Scientist: An aspartate juts from a loop of our target, an ABM domain-containing protein, and a cluster of nanobody side chains converges on it.

The target sequence is: MLYTLVRLPKIKDGKDAEFREWFARSNEAFSKYPGFISRVLLEPNQGGNYASVVMHESLETFLAMHNSEEHDVLRNEVDAYFEGDPRPEFYTKVIG

The starting nanobody is: QVQLQESGGGLVQPGGSLRLSCAASGYPLSNIDVNWVRQAPGEGREWVSGISRGRGTTYYADSVKGRFTIARDNVKNTLYLLMDSLKSDDTAVYYCARLPWPPTDVAFAGYWGQGTQVTVSS

How do they meet?

Colleague: Numbering each chain sequentially, that is target Asp85, met by binder Ser52, Arg55, Thr57 and Tyr59 in CDR2. Binder Tyr27, Arg53 and Arg98 surround Asp72 on a target helix, while CDR3 covers a hydrophobic patch including target Leu59, Phe62, Pro88 and Phe90. All structures and outcomes here are computed, and none is measured.

Scientist: What does Arg98Val + Phe108Leu do?

Colleague: It is predicted to bind far more weakly. In CDR3, Arg98 forms a salt bridge with target Asp72 and hydrogen bonds to Asn67 and the His66 backbone, while Phe108 lies against target Leu59, Phe62 and Phe90. The variant cannot be placed reliably, and neither edit can be singled out. The start remains the running best.

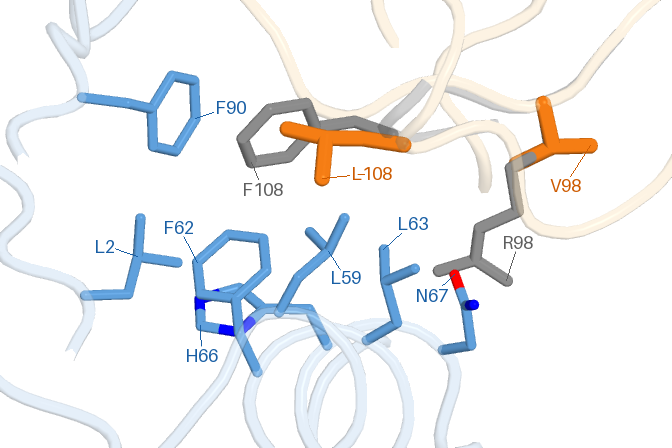
Arg98Val + Phe108Leu is laid onto the earlier pose, with old side chains gray, new ones orange, and target residues, including Phe62, Asn67 and Phe90, blue. The close-ups each come from a single predicted structure, whose polar contacts are dashed; the description keeps to bonds found in a majority of the models.

Scientist: And Tyr27Phe + Arg98Ala?

Colleague: That is computed to be strongly unfavorable. It removes both the CDR1 hydroxyl and the CDR3 charge that engage target Asp72. Leaving that carboxylate short of partners is a plausible cause, but no dependable pose emerges to confirm it.

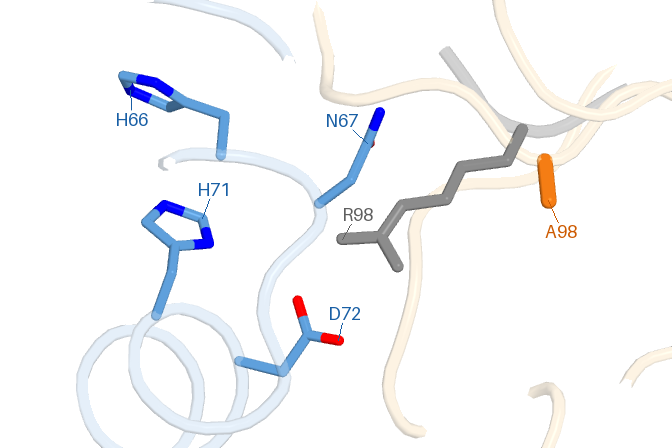
Arg98Ala is overlaid on the earlier pose beside target His66, Asn67 and Asp72.

Scientist: How about Trp101Phe + Gly110Gln?

Colleague: This variant is predicted to bind more tightly and becomes the running best. The smaller ring at 101 keeps target Pro88 but leaves Phe90, and binder Phe108 gains target Leu63. Gln110, like the glycine, only grazes target Asn67. CDR3 may settle better, though either edit could be responsible.

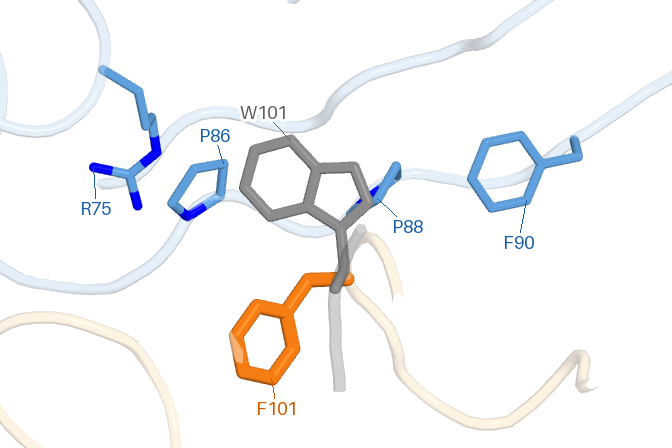
Trp101Phe is shown with target Pro86, Pro88 and Phe90.

Scientist: What happens with Asn31Met?

Colleague: It is predicted to be harmless but no improvement, so it is not kept. This CDR1 position retains its backbone hydrogen bond to target Asn76, and methionine adds packing against Asp72, Val73 and Asn76. Covering a largely polar stretch of helix with a greasy side chain may earn little.

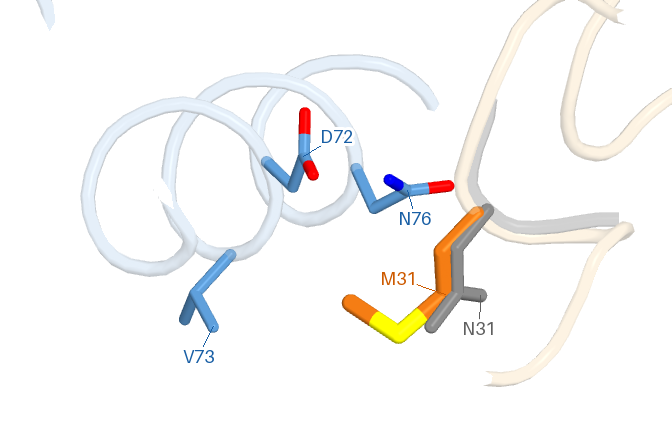
Asn31Met appears beside target Asp72, Val73 and Asn76.

Scientist: And Arg53Gln + Phe101Ser?

Colleague: The pair is predicted to be harmful. Gln53 trades the salt bridge with target Asp72 for a hydrogen bond to Asn76, ending a close approach of like charges with target Arg75. Ser101 still touches target Pro88 and bonds to the Pro86 backbone, while binder Phe108 loses target Leu63. The new bonds apparently do not repay the lost charge and ring.

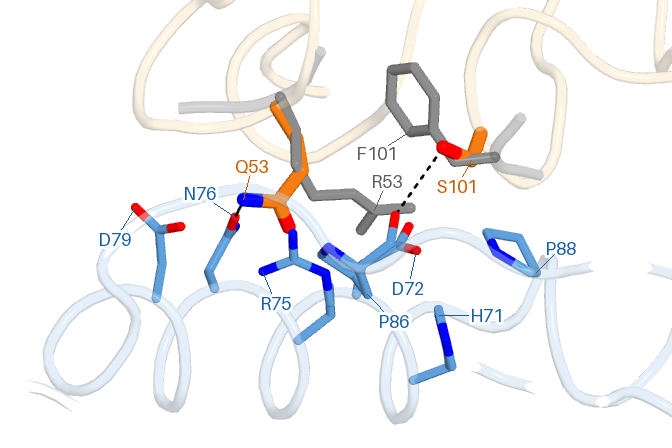
Arg53Gln + Phe101Ser is drawn with target Asp72, Arg75, Asn76, Pro86 and Pro88.

Scientist: What about Ile32Leu + Pro100Leu?

Colleague: Weaker binding is predicted. Either residue at 32 in CDR1 merely brushes target Asp72, and Leu100 rests on target Phe62 as proline does. Binder Asn31 and Gln110 gain packing, but Tyr27 loses its hydrogen bond to target Asp72, and Phe108 leaves target Phe62. The edits may be displacing their neighbors.

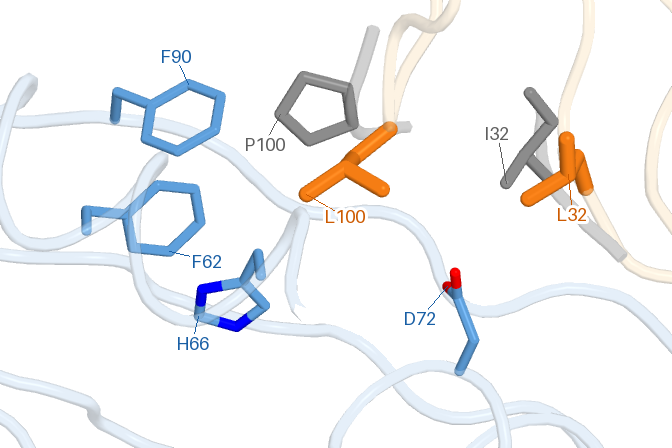
Ile32Leu + Pro100Leu is shown near target Phe62, His66 and Asp72.

Scientist: How does Ser52Thr + Pro103Met fare?

Colleague: It is computed to be favorable, and both edits join the running best. Thr52 packs against target Asp85 where serine makes a hydrogen bond. Binder Tyr59 also gives up its bond to Asp85, while Asn31 gains one to target Asn76. Neither residue at 103 in CDR3 has a lasting contact, so the contacts do not readily explain the gain.

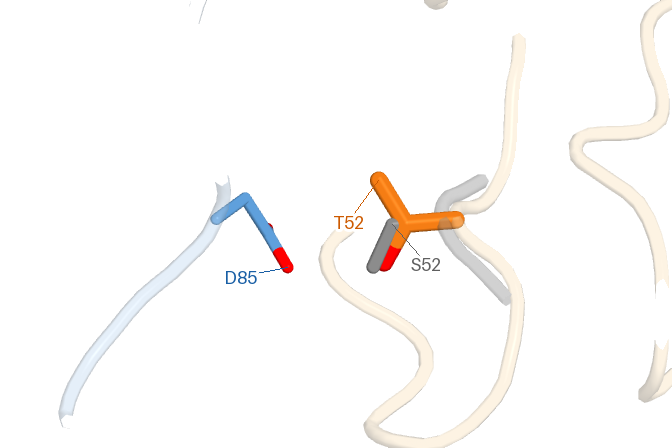
Ser52Thr is shown beside target Asp85.

Scientist: And Arg98Tyr + Phe101Gly?

Colleague: That variant is predicted to bind much more weakly, with no trustworthy pose. Tyrosine cannot reproduce the salt bridge to target Asp72, and glycine removes the ring lying against target Arg87 and Pro88. Glycine may also loosen CDR3, but these effects cannot be separated.

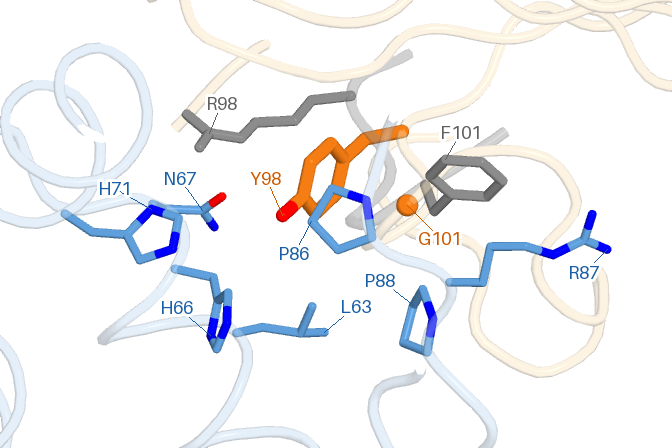
Arg98Tyr + Phe101Gly appears with target His66, Asn67, Arg87 and Pro88.

Scientist: What does Arg98Gln + Gln110Thr give?

Colleague: It is computed to be unfavorable. Both new side chains hydrogen bond to target Asn67, and binder Met103 reaches target Pro88. However, position 98 loses its links to target Asp72 and the His66 backbone. Glutamine, shorter and neutral, seems to do only part of arginine's job.

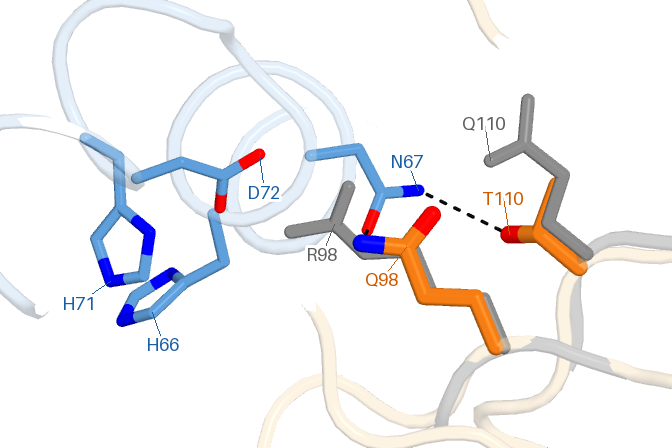
Arg98Gln + Gln110Thr is drawn with target His66, Asn67 and Asp72.

Scientist: What about Phe108Leu alone?

Colleague: It is predicted to be very harmful. Leucine keeps target Leu59, Leu63 and Phe90 but no longer reaches Leu2 or Phe62. Since the edit is isolated, hydrophobicity alone looks insufficient here. The broad, flat ring probably spans the patch in a way a branched chain cannot.

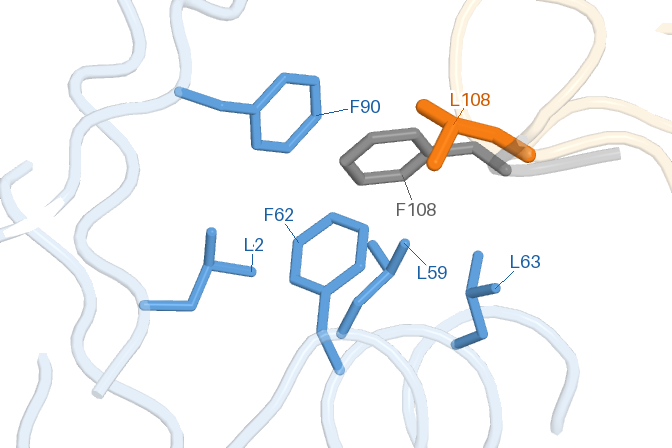
Phe108Leu is shown among target Leu2, Leu59, Phe62, Leu63 and Phe90.

Scientist: And Thr57Leu + Phe101Ile?

Colleague: Far weaker binding is predicted. Leu57 has no hydroxyl to offer target Asp85, and Ile101 loses target Arg87 and scarcely meets Pro88, which binder Pro102 picks up. Binder Thr52 also comes off Asp85, and Arg55 loses target Asp79 and Phe82, suggesting that the disturbance spreads through CDR2.

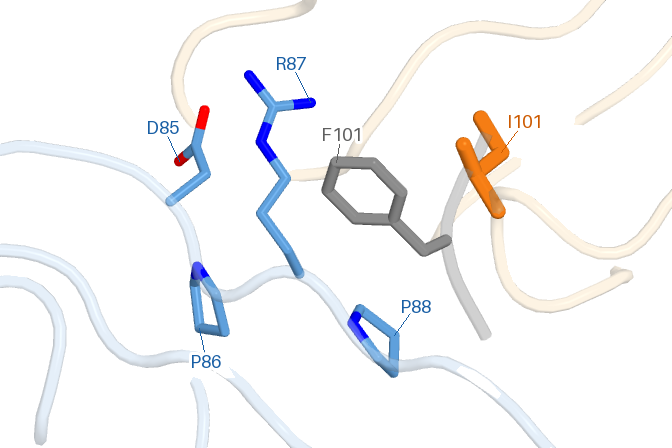
Phe101Ile appears beside target Pro86, Arg87 and Pro88.

Scientist: How about Thr57Tyr + Tyr59Gln?

Colleague: These CDR2 edits are computed to be highly unfavorable together. Tyr57 hardly contacts target Asp85, Gln59 loses the tyrosine's hydrogen bond and packing with target Arg87, and binder Thr52 slips off Asp85. Position 57 still carries a hydroxyl, but probably too far from the backbone to serve as threonine's does.

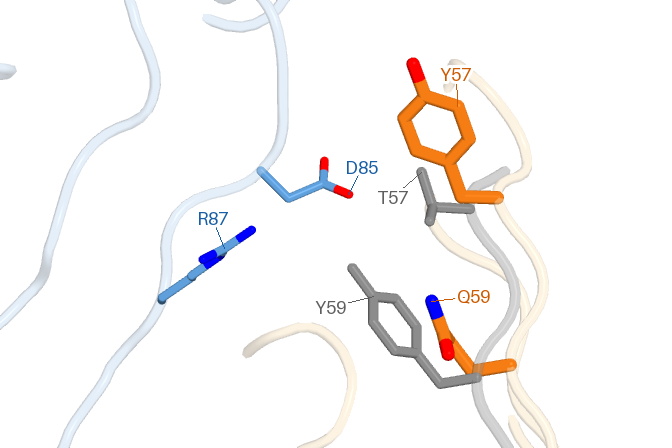
Thr57Tyr + Tyr59Gln is drawn with target Asp85 and Arg87.

Scientist: What happens with Thr52His?

Colleague: The variant is predicted to bind far more weakly. Histidine still lies against target Asp85, and binder Tyr59 regains its bond there. But binder Arg55 loses its salt bridge to target Asp79 and its bond to the Phe82 backbone. The larger side chain may push CDR2 out of position.

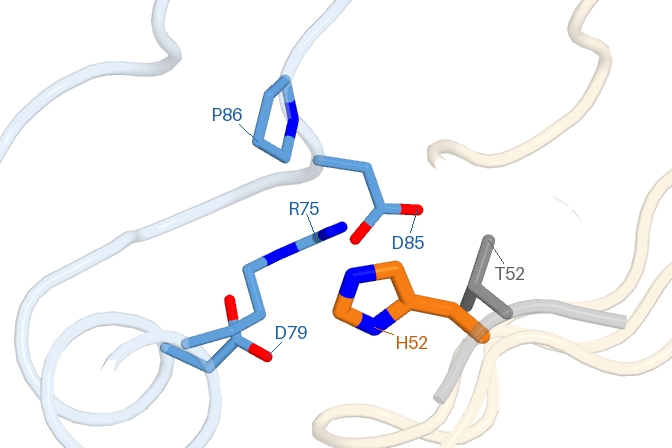
Thr52His is shown with target Arg75, Asp79 and Asp85.

Scientist: And Arg55His?

Colleague: This edit is predicted to be helpful and enters the running best. Histidine gives up the salt bridges to target Asp79 and Asp85, keeps the Phe82 backbone bond and Gly84 packing, and adds a bond to the Gly84 backbone. Binder Thr52 gains a hydrogen bond to Asp85. A close fit to this loop's backbone seems worth more than salt bridges, which often contribute little when exposed to water.

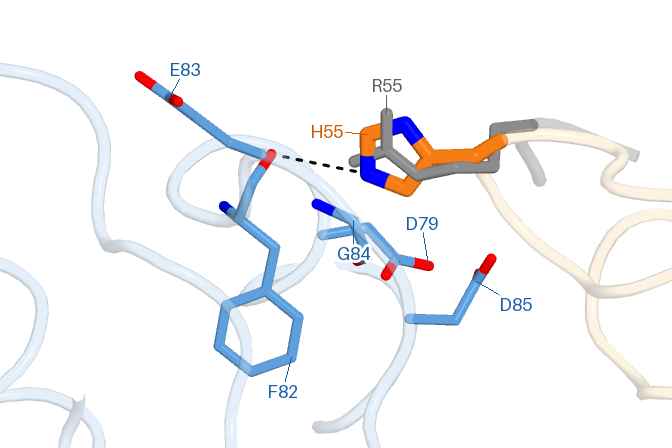
Arg55His appears with target Asp79, Phe82, Gly84 and Asp85.

Scientist: What does Thr52Arg + Phe101Asn do?

Colleague: It is predicted to be severely harmful. Arg52 forms a salt bridge with target Asp85 but approaches the positive target Arg75, and binder His55 loses its hold on the target loop. In the running best, Phe101 nestles among target Val6, Phe62, His66, Pro86 and Pro88, whereas asparagine keeps only Pro88. Crowding in CDR2 and an emptied pocket could both contribute.

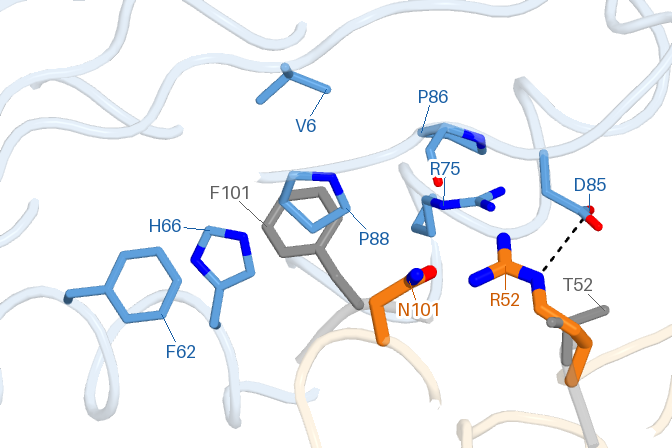
Thr52Arg + Phe101Asn is drawn with target Val6, Phe62, Arg75, Asp85 and Pro88.

Scientist: And Phe101Trp + Phe108Leu?

Colleague: Much weaker binding is predicted. Trp101 touches only target Arg87 and Pro88, as though too large for the pocket, and Leu108 keeps only target Leu59 and Leu63. Binder Pro100 loses target Phe62, though Pro102 and Met103 gain contacts. Phe108Leu is damaging by itself, so tryptophan's share is uncertain.

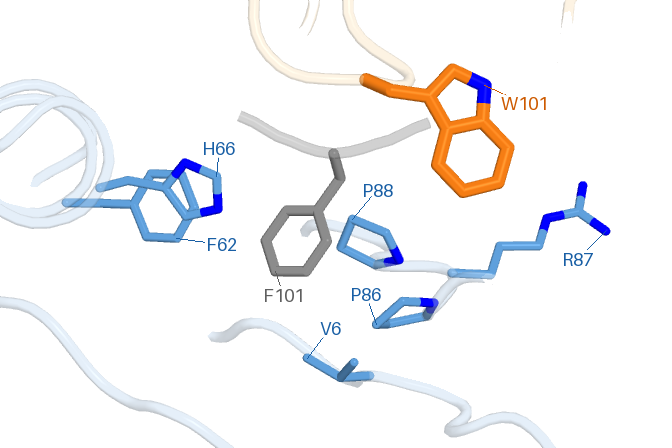
Phe101Trp is shown with target Val6, Phe62, His66, Arg87 and Pro88.

Scientist: How does Thr52Ser + Thr57Asn fare?

Colleague: It is computed to be unfavorable, although both positions still hydrogen bond to target Asp85. Packing on that residue shifts from 52 to 57. Despite some gains elsewhere, binder His55 loses its bond to target Gly84, Phe101 loses target Phe62, and Met103 loses target Phe90. Side-chain shape around Asp85 may influence how the whole nanobody sits.

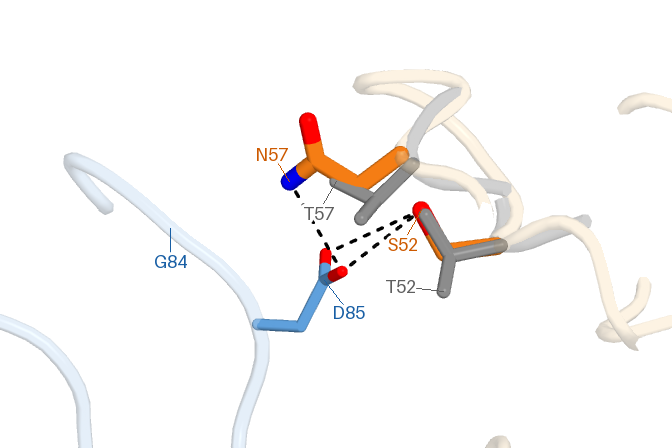
Thr52Ser + Thr57Asn appears beside target Gly84 and Asp85.

Scientist: What about Pro100Leu + Gln110Ile?

Colleague: The pair is predicted to be very harmful. Leu100 exchanges target Leu63 for Phe90, and Ile110 presses against target His66 and Asn67. Meanwhile binder Arg98 loses Asn67, and Phe101 loses target Val6. The added hydrophobic bulk appears to displace more useful contacts.

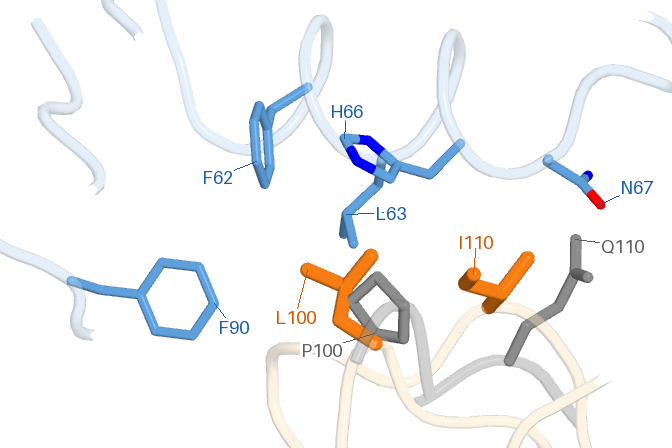
Pro100Leu + Gln110Ile is drawn with target Phe62, Leu63, His66, Asn67 and Phe90.

Scientist: And Tyr27Phe + Arg53Gly?

Colleague: It is predicted to bind far more weakly. Phe27 loses the hydrogen bond to target Asp72 and the packing against Glu69 and Asp72. Gly53 has neither the Asp72 salt bridge nor the packing against target Arg75. Any relief of repulsion from Arg75 seems outweighed by these losses.

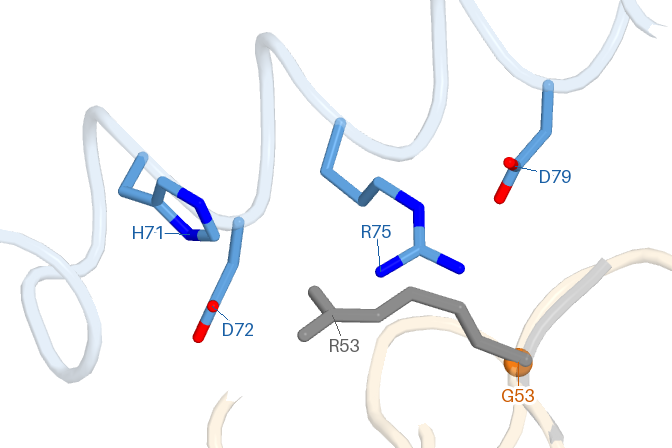
Arg53Gly is shown with target Asp72, Arg75 and Asp79.

Scientist: Which design comes out best overall?

Colleague: The one carrying Ser52Thr + Arg55His + Trp101Phe + Pro103Met + Gly110Gln. It is predicted to bind far more tightly than the start, with a confidently modelled interface.

Its sequence is: QVQLQESGGGLVQPGGSLRLSCAASGYPLSNIDVNWVRQAPGEGREWVSGITRGHGTTYYADSVKGRFTIARDNVKNTLYLLMDSLKSDDTAVYYCARLPFPMTDVAFAQYWGQGTQVTVSS

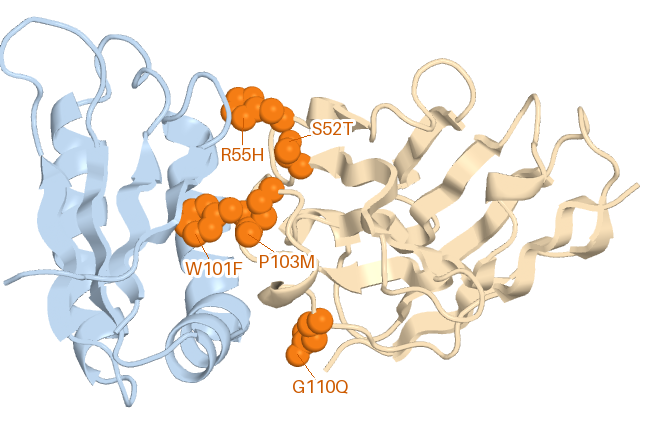
The whole final complex shows the target in pale blue and the binder in pale orange, with side chains that differ from the start as orange spheres.

Scientist: So what does this target want from a binder?

Colleague: On the hydrophobic patch around target Phe62, the predictions favor phenylalanines at binder 101 and 108, supported by Pro100, with Met103 touching target Phe90. Around target Asp72, they favor keeping binder Tyr27, Arg53 and Arg98, the last also tying in target His66 and Asn67. Every variant replacing Arg98 fares worse, though each carries a second edit. At the target loop, they favor compact polar side chains on the binder: threonines at 52 and 57 for Asp85, and histidine at 55 for the backbone of Phe82 and Gly84.

The clearest things to avoid, from single edits, are leucine at 108 and histidine at 52. Paired edits also argue against large residues at 52 or 57, leucine at 100, and losing the ring at 101. Throughout, the predictions favor side chains that fit while leaving their neighbors' key contacts intact.